# Fitting a nanobody to a VOC domain-containing protein

The site on this VOC domain-containing protein mixes hydrophobic side chains with charges, amides and exposed backbone. A nanobody must cover the greasy patches without leaving polar groups buried and unpaired.

The structures and the effects on binding described here all come from computation, not experiment.

Target sequence: MKILQTLSRLYVNDLTSALEFHEELLGSPAAMRFKIPQIGLELAQIENILLIAGSDEALKPFRSTQATFLVDSLDEFKAYLEEKGAEILRGPNKVPTGKNMTVKHPDGSIVEYVEHSNRPENKK

Starting nanobody: QVQLVESGGGLVQSGDSLRLSCTASGRESSFLAMGWYRQAPGKRRELVADIYWNGVIIYADSVKGRFTISRDNTKDTVYLQMNSLKPEDTAVYYCNARDGLFSPGYWGKGTQVTVSS

Here is the predicted structure of the unmutated complex.
């Protein structure tokens, strides 16, 4: 049971300007950029930052989630977190790319947990 | 296998109301979001309404104040109450359920709504 990477979720209104700023600040290009036009969002990952861009309305459903943890085994984390008094707010959900769930920790923080399917590449 | 089954479509007059329902099966855990999209002939499929796991609701501007999305306590069924229907609301209405932000989600087969003048 291992956390592979922790991502800070940053909610912004314009991805292009946020990318320019964060790529320069972190000294790294975005590893991934992804557009979800159905809900008016664009995403980019730079190192341990997940930029989530959209209008204030489009962002509203997502702002309550404070971090994303990439993990090796979602099922093992679920069992552990429940034993420690955390609440599973959503999921686990199986998708072709892996599994995901949203958890409220005992301290009230809300975190998305993501397990990627077995791939040699670090992709999300 | 997740399956989404819509019902409640039909032919109505301008000003009438309809209520659509969509029930998800083949899953025991909640989705990220469930909602409704529509596609009129020659147009792109567009969002009508979404309801998210945390209760946040998003409406398209064209339906605000006329349409209301809700869901049952099990979160397996969503409803779209469509009031003050207009001919411009004529479309195939599709239920959508999304497992996660990076998931394409699941689609129903659609239900036709036709609003005559």
């Amino acid at each position: 049971m291992k956390i592979l990477q922790t991502l800070s979720r940053l909610y912004v209104n314009d991805l292009t300007s946020a990318l320019e700023f964060h790529e320069e600040l972190l000294g790294s290009p975005a590893a991934m950029r992804f557009k979800i036009p159905q809900i008016g969002l664009e995403l980019a990952q730079i190192e341990n930052i997940l930029l989530i861009a959209g209008s204030d309305e489009a962002l509203k459903p997502f702002r309550s989630t404070q971090a994303t943890f990439l993990v090796d085994s979602l099922d093992e984390f679920k069992a552990y977190l429940e034993e420690k008094g955390a609440e599973i707010l959503r999921g686990p959900n199986k998708v072709p790319t892996g599994k995901n769930m949203t958890v409220k920790h005992p301290d009230g923080s809300i975190v998305e947990y993501v397990e990627h399917s077995n791939r040699p590449e670090n992709k999300k | 296998q997740v399956q989404l089954v819509e019902s409640g479509g039909g032919l109505v007059q301008s000003g009438d109301s309809l209520r659509l329902s969509c029930t998800a099966s083949g899953r025991e855990s909640s989705f990220l979001a469930m909602g409704w999209y529509r596609q009129a002939p020659g147009k792109r499929r567009e969002l009508v309404a979404d309801i998210y796991w945390n209760g946040v609701i998003i409406y398209a501007d064209s339906v605000k104040g006329r349409f209301t999305i809700s869901r049952d306590n099990t979160k397996d069924t969503v409803y779209l109450q469509m009031n003050s229907l207009k001919p411009e609301d004529t479309a195939v209405y599709y239920c959508n359920a999304r497992d996660g932000l990076f998931s394409p989600g699941y689609w129903g087969k659609g239900t036709q709504v036709t609003v005559s003048s």

Numbering is sequential along each chain, not by an antibody scheme. Each round makes one replacement in the reference, the best design so far, and only improvements are carried forward.

## Round 1

Q: Binder S103, in CDR3, rests against target V95. Would S103F change predicted binding relative to the starting reference?

A: Yes, it is predicted to bind far more weakly. No reliable binding mode emerges, so crowding by the bulky ring is only a guess.

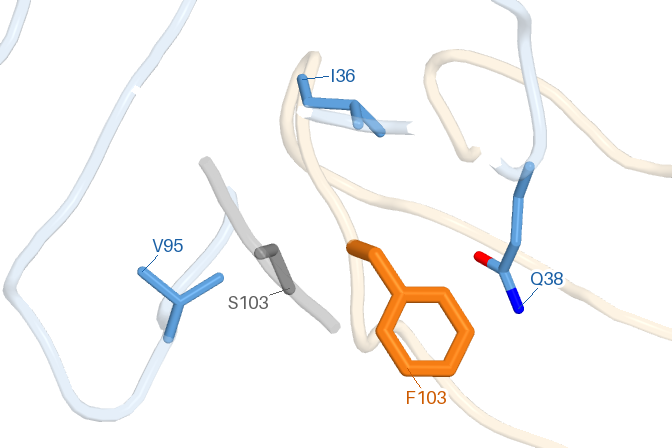
S103F, overlaid on the earlier pose, with the old side chain gray, the new one orange, and target I36, Q38 and V95 blue. Here and below, any dashes link polar atoms that lie close in one sampled model; a bond that most other predictions lack is treated as absent in the text.

## Round 2

Q: Binder V56, in CDR2, touches K60 and P61 on a target helix. Does V56I show enhanced predicted affinity?

A: No, it is comparable. Isoleucine meets the same two residues, and its extra carbon seems to fit without adding anything useful.

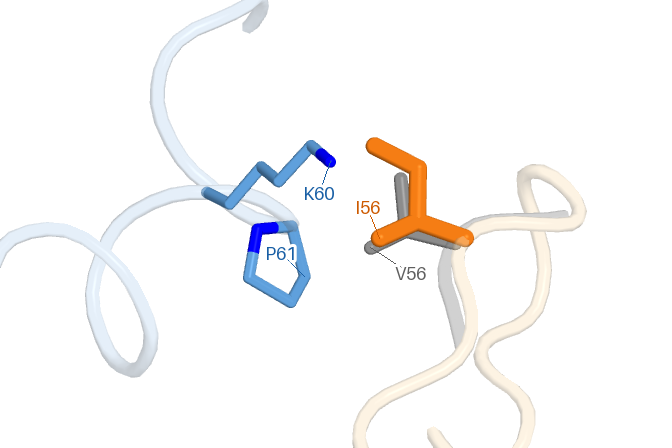
V56I beside target K60 and P61.

## Round 3

Q: Binder S30, in CDR1, hydrogen-bonds through its backbone to target N93. Does S30D improve modelled binding?

A: No, it stays about the same. Aspartate keeps that bond, contacts target R90 and hydrogen-bonds to the backbone of target G91. The cost of stripping water from a carboxylate may offset these additions. The reference keeps serine.

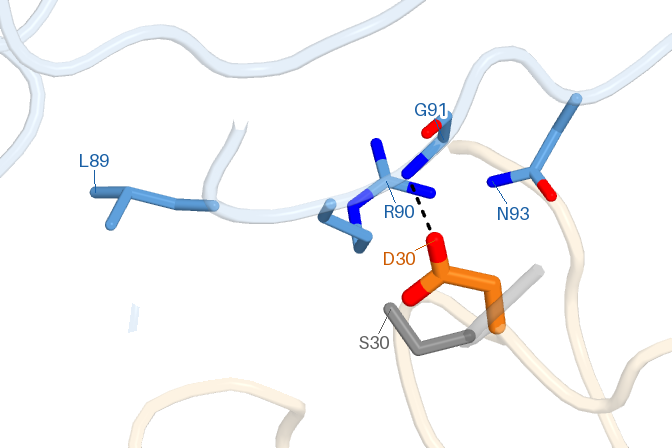
S30D with target L89, R90, G91 and N93.

## Round 4

Q: Binder L32, in CDR1, lies against target F62 and R90. Is L32E worth synthesizing for tighter binding?

A: Likely yes. Predicted binding improves, and L32E joins the reference. Glutamate leaves F62 but stays against R90, whose positive charge plausibly suits an acid. Binder D99 also shifts, gaining a backbone hydrogen bond to target N100 and bonding to target N93 by side chain instead of backbone.

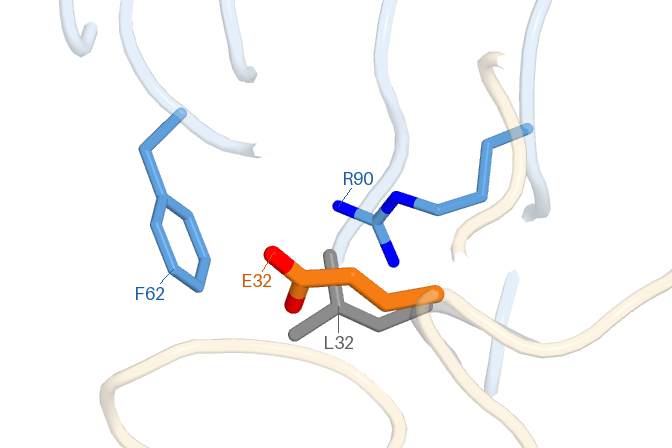
L32E near target F62 and R90.

## Round 5

Q: Binder Y52, in CDR2, covers target P61 and F62. What is the net effect of Y52F?

A: A large loss in predicted binding. Phenylalanine still covers both residues, so the contacts do not explain it. The missing hydroxyl apparently matters.

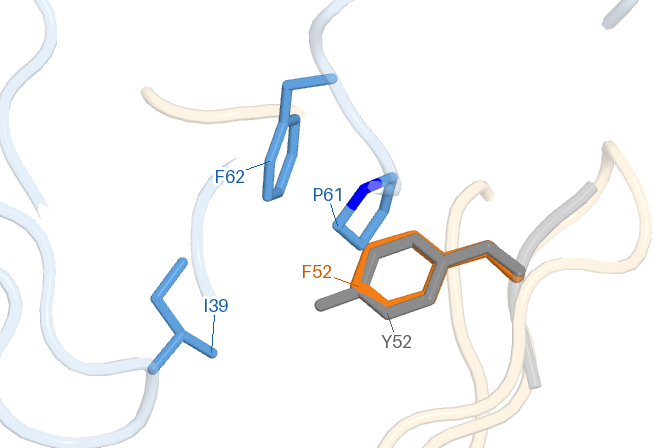
Y52F with target I39, P61 and F62.

## Round 6

Q: Binder N54, in CDR2, hydrogen-bonds to the backbone of target P61. Would N54Y bind any differently from the reference?

A: Yes, far more weakly by prediction. The complex cannot be modelled with confidence. Tyrosine is probably too large to reproduce the short amide's bond.

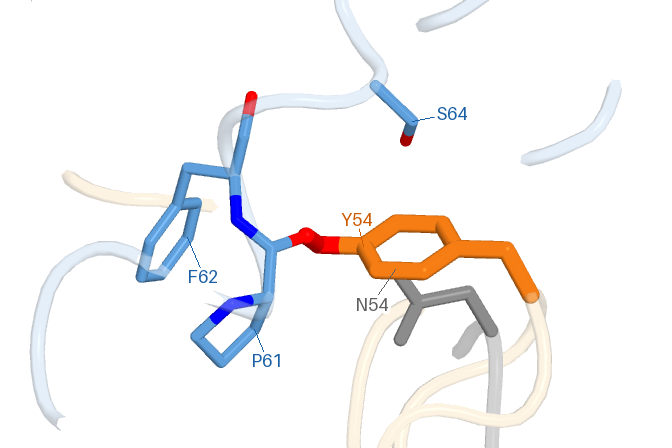
N54Y near target P61, F62 and S64.

## Round 7

Q: Binder F102, in CDR3, sits on the target's strand residues F34 and L43. Does F102I enhance computed affinity?

A: No, it is comparable. Isoleucine keeps F34 and loses L43. Meanwhile binder E32 forms a salt bridge with target R90, and the hydrogen bonds of binder D99 rearrange. These changes may balance out, and phenylalanine stays.

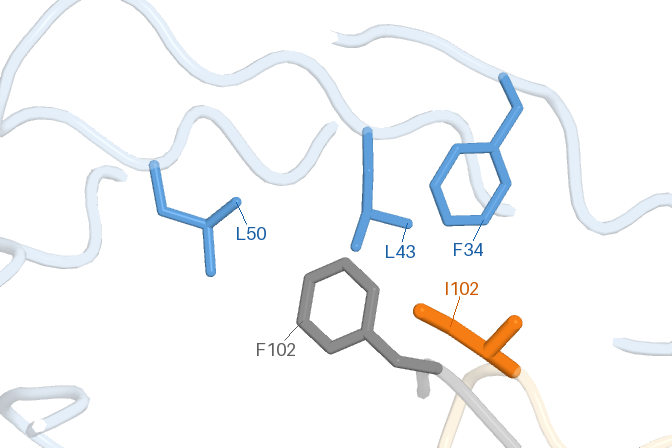
F102I with target F34, L43 and L50.

## Round 8

Q: Does Y52M, replacing the binder's ring on target P61 and F62 with a flexible chain, improve binding?

A: No, predicted binding is much worse, and the nanobody's placement becomes uncertain. Methionine is hydrophobic but has neither tyrosine's flat face nor its hydroxyl, both of which may be needed.

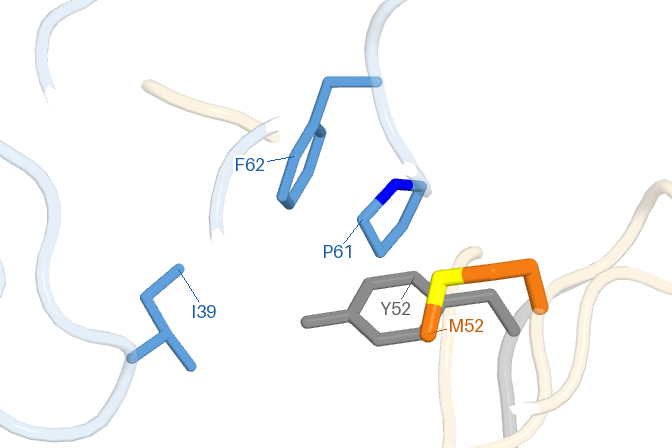
Y52M beside target I39, P61 and F62.

## Round 9

Q: Y52L puts a branched side chain where the binder's tyrosine meets target P61 and F62. Is it worth making for tighter binding?

A: No, it is expected to bind far worse. Again no dependable arrangement appears, suggesting that hydrophobic bulk alone cannot stand in for tyrosine.

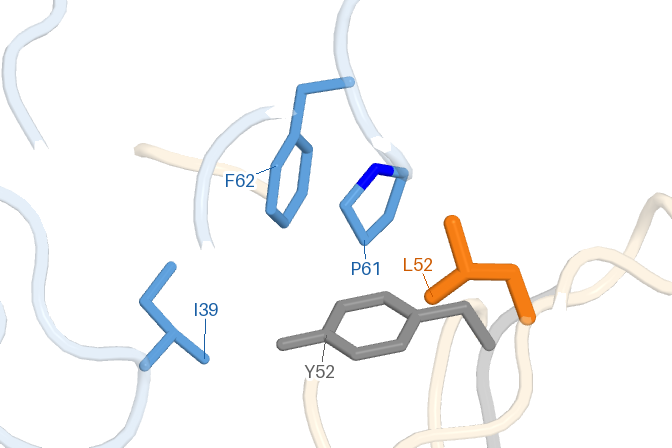
Y52L near target I39, P61 and F62.

## Round 10

Q: Binder V56 still leans on target K60 and P61. What is the net effect of V56L?

A: A large predicted loss. Leucine touches both residues, while the hydrogen bond from binder framework residue Y37 moves from the side chain of target Q38 to its backbone. Since isoleucine is tolerated, the position may prefer branching at the beta carbon, which leucine lacks.

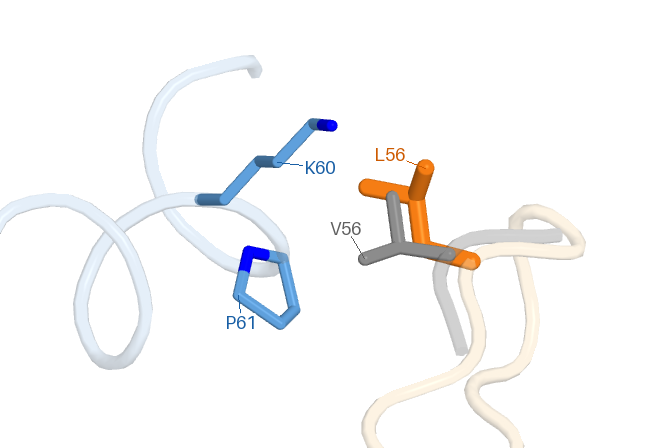
V56L with target K60 and P61.

## Round 11

Q: Binder S30 retains its backbone bond to target N93. Would S30D alter binding now that the reference carries L32E?

A: Yes, predicted binding is stronger, and S30D joins the reference. Aspartate contacts target R90, G91 and N93 just as in round 3. Binder D99 loses its bond to N93, and binder E32 now lies near the like-charged target E112.

These contacts do not explain the gain, though the two binder acids may together seat the loop better around R90. A replacement that is neutral in one background can help in another.

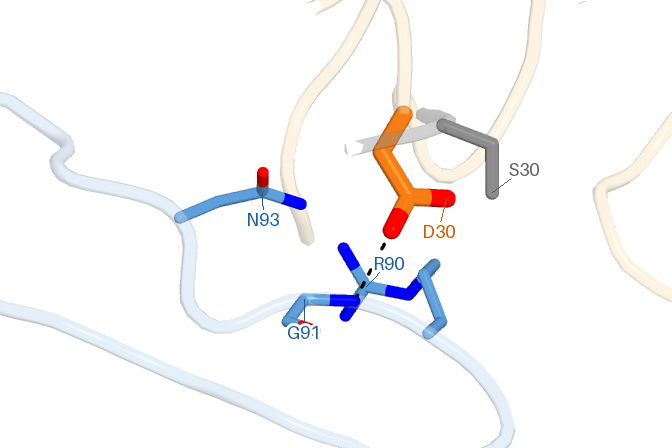
S30D beside target R90, G91 and N93.

## Round 12

Q: Y52W enlarges the binder's ring over target P61 and F62. Does it show enhanced predicted affinity?

A: No, it is greatly diminished. Tryptophan keeps both contacts and reaches target I39, as does binder R98. However, binder Y37 and N96 lose their hydrogen bonds to target Q38, and binder F102 leaves target M32. The larger ring may displace its neighbours.

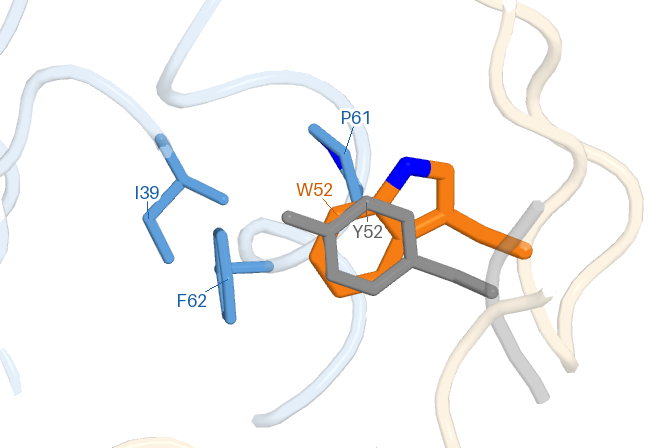
Y52W with target I39, P61 and F62.

## Round 13

Q: Binder D99, in CDR3, touches target V95 and bonds through its backbone to target N100. Does D99P make the nanobody bind better?

A: No, modelled binding stays about the same. Proline rests on target N93 and V95, and its backbone bonds to N93. Nearby packing reshuffles. The aspartate's charge appears dispensable, but D99 stays.

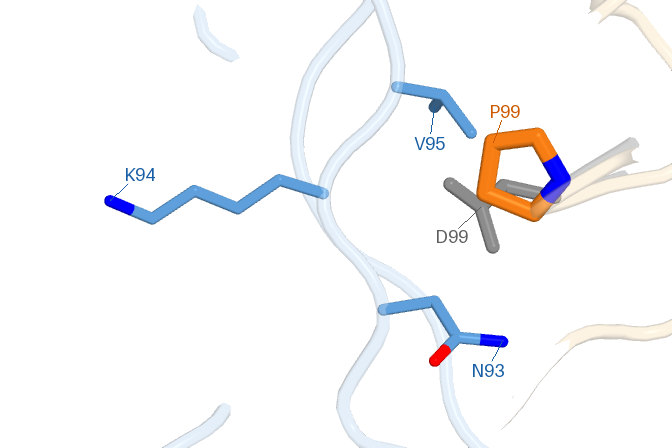
D99P near target N93, K94 and V95.

## Round 14

Q: Binder F31, in CDR1, only grazes target R90. Is F31T worth synthesizing for tighter binding?

A: No, it is predicted to bind worse. Threonine brushes target R90 and N93. Among other shifts, binder D99 gains backbone bonds to both but leaves target V95, and binder R27 loses its packing against N93. The phenyl ring may support the loop's shape.

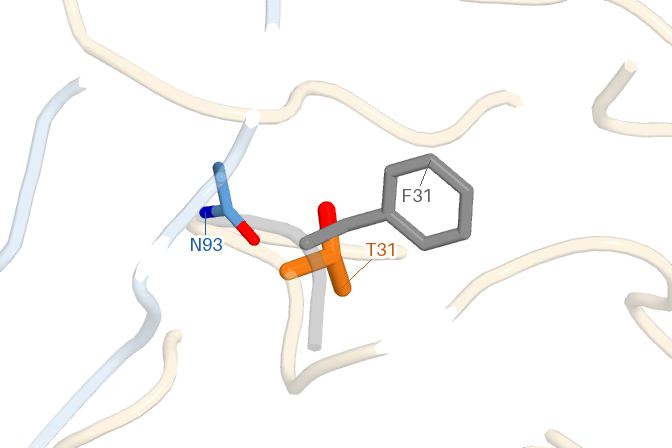
F31T beside target N93.

## Round 15

Q: Binder R98, in CDR3, makes only glancing contact with target Q38 and I39. What is the net effect of R98W?

A: A loss in computed binding. Tryptophan settles on target I39 and F62, and binder F102 reaches target L50, but binder Y37 switches its bond to the backbone of Q38. The added packing may not repay that disturbance.

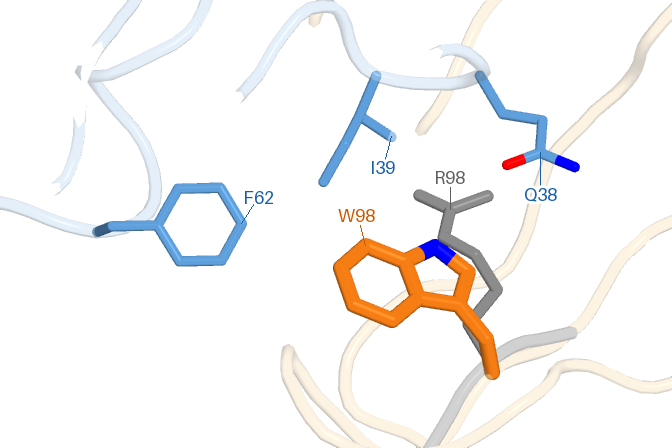
R98W with target Q38, I39 and F62.

## Round 16

Q: Binder N96, in CDR3, hydrogen-bonds to target Q38. Would N96M bind any differently?

A: Yes, it is predicted to bind far more weakly. Methionine finds no lasting target contact, and binder Y37 again shifts to the backbone of Q38. The glutamine side chain thus loses two partners, a likely cause.

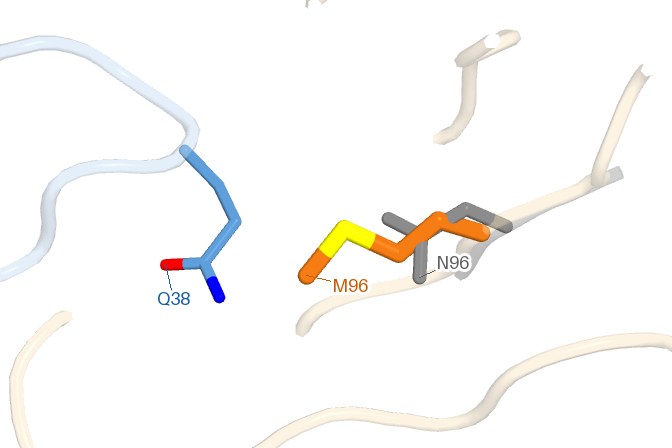
N96M near target Q38.

## Round 17

Q: N54F replaces the binder amide that bonds to the backbone of target P61. Does it enhance predicted affinity?

A: No, it is sharply diminished, and no trustworthy complex emerges. As with tyrosine, a ring here probably sacrifices the bond and crowds the helix.

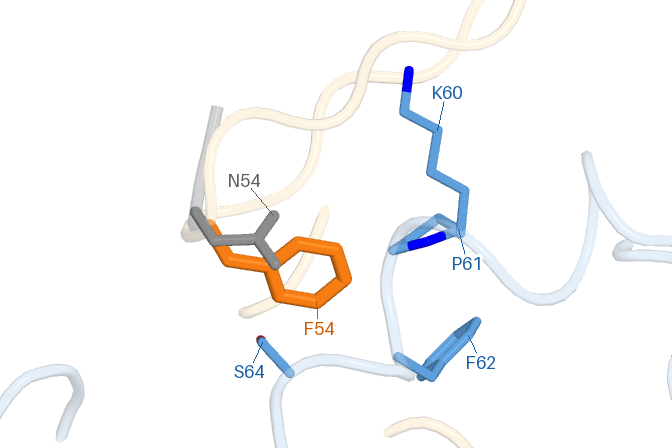
N54F, overlaid on the earlier pose, with target K60, P61, F62 and S64.

## What this target wants

The best design carries S30D and L32E and is predicted to bind far better than the start, with a confidently modelled interface.

Final sequence: QVQLVESGGGLVQSGDSLRLSCTASGRESDFEAMGWYRQAPGKRRELVADIYWNGVIIYADSVKGRFTISRDNTKDTVYLQMNSLKPEDTAVYYCNARDGLFSPGYWGKGTQVTVSS

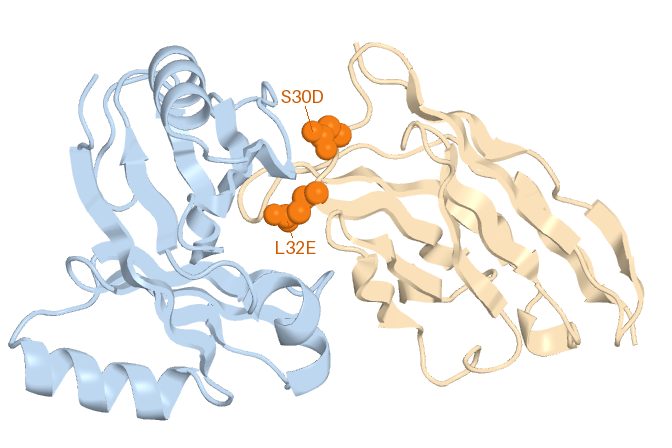
The whole final complex, with the target pale blue, the binder pale orange and the changed side chains as orange spheres.

The predictions favor acids at binder positions 30 and 32, beside target R90, with D30 helping only once E32 is present. Along the helix bearing target P61, they favor tyrosine at binder position 52, a small amide at 54 and a beta-branched residue at 56. They also favor keeping binder Y37 and N96 paired with the side chain of target Q38.

Binder W53 covers target L89, R90 and T102, and binder L101 covers target I36, L43 and F62, though neither position is tested. Binder position 102 accepts phenylalanine or isoleucine against target F34, and 99 accepts aspartate or proline.

The predictions argue against aromatic bulk at binder positions 54, 98 and 103, leucine at 56, threonine at 31, and extra packing that costs target Q38 its hydrogen-bond partners.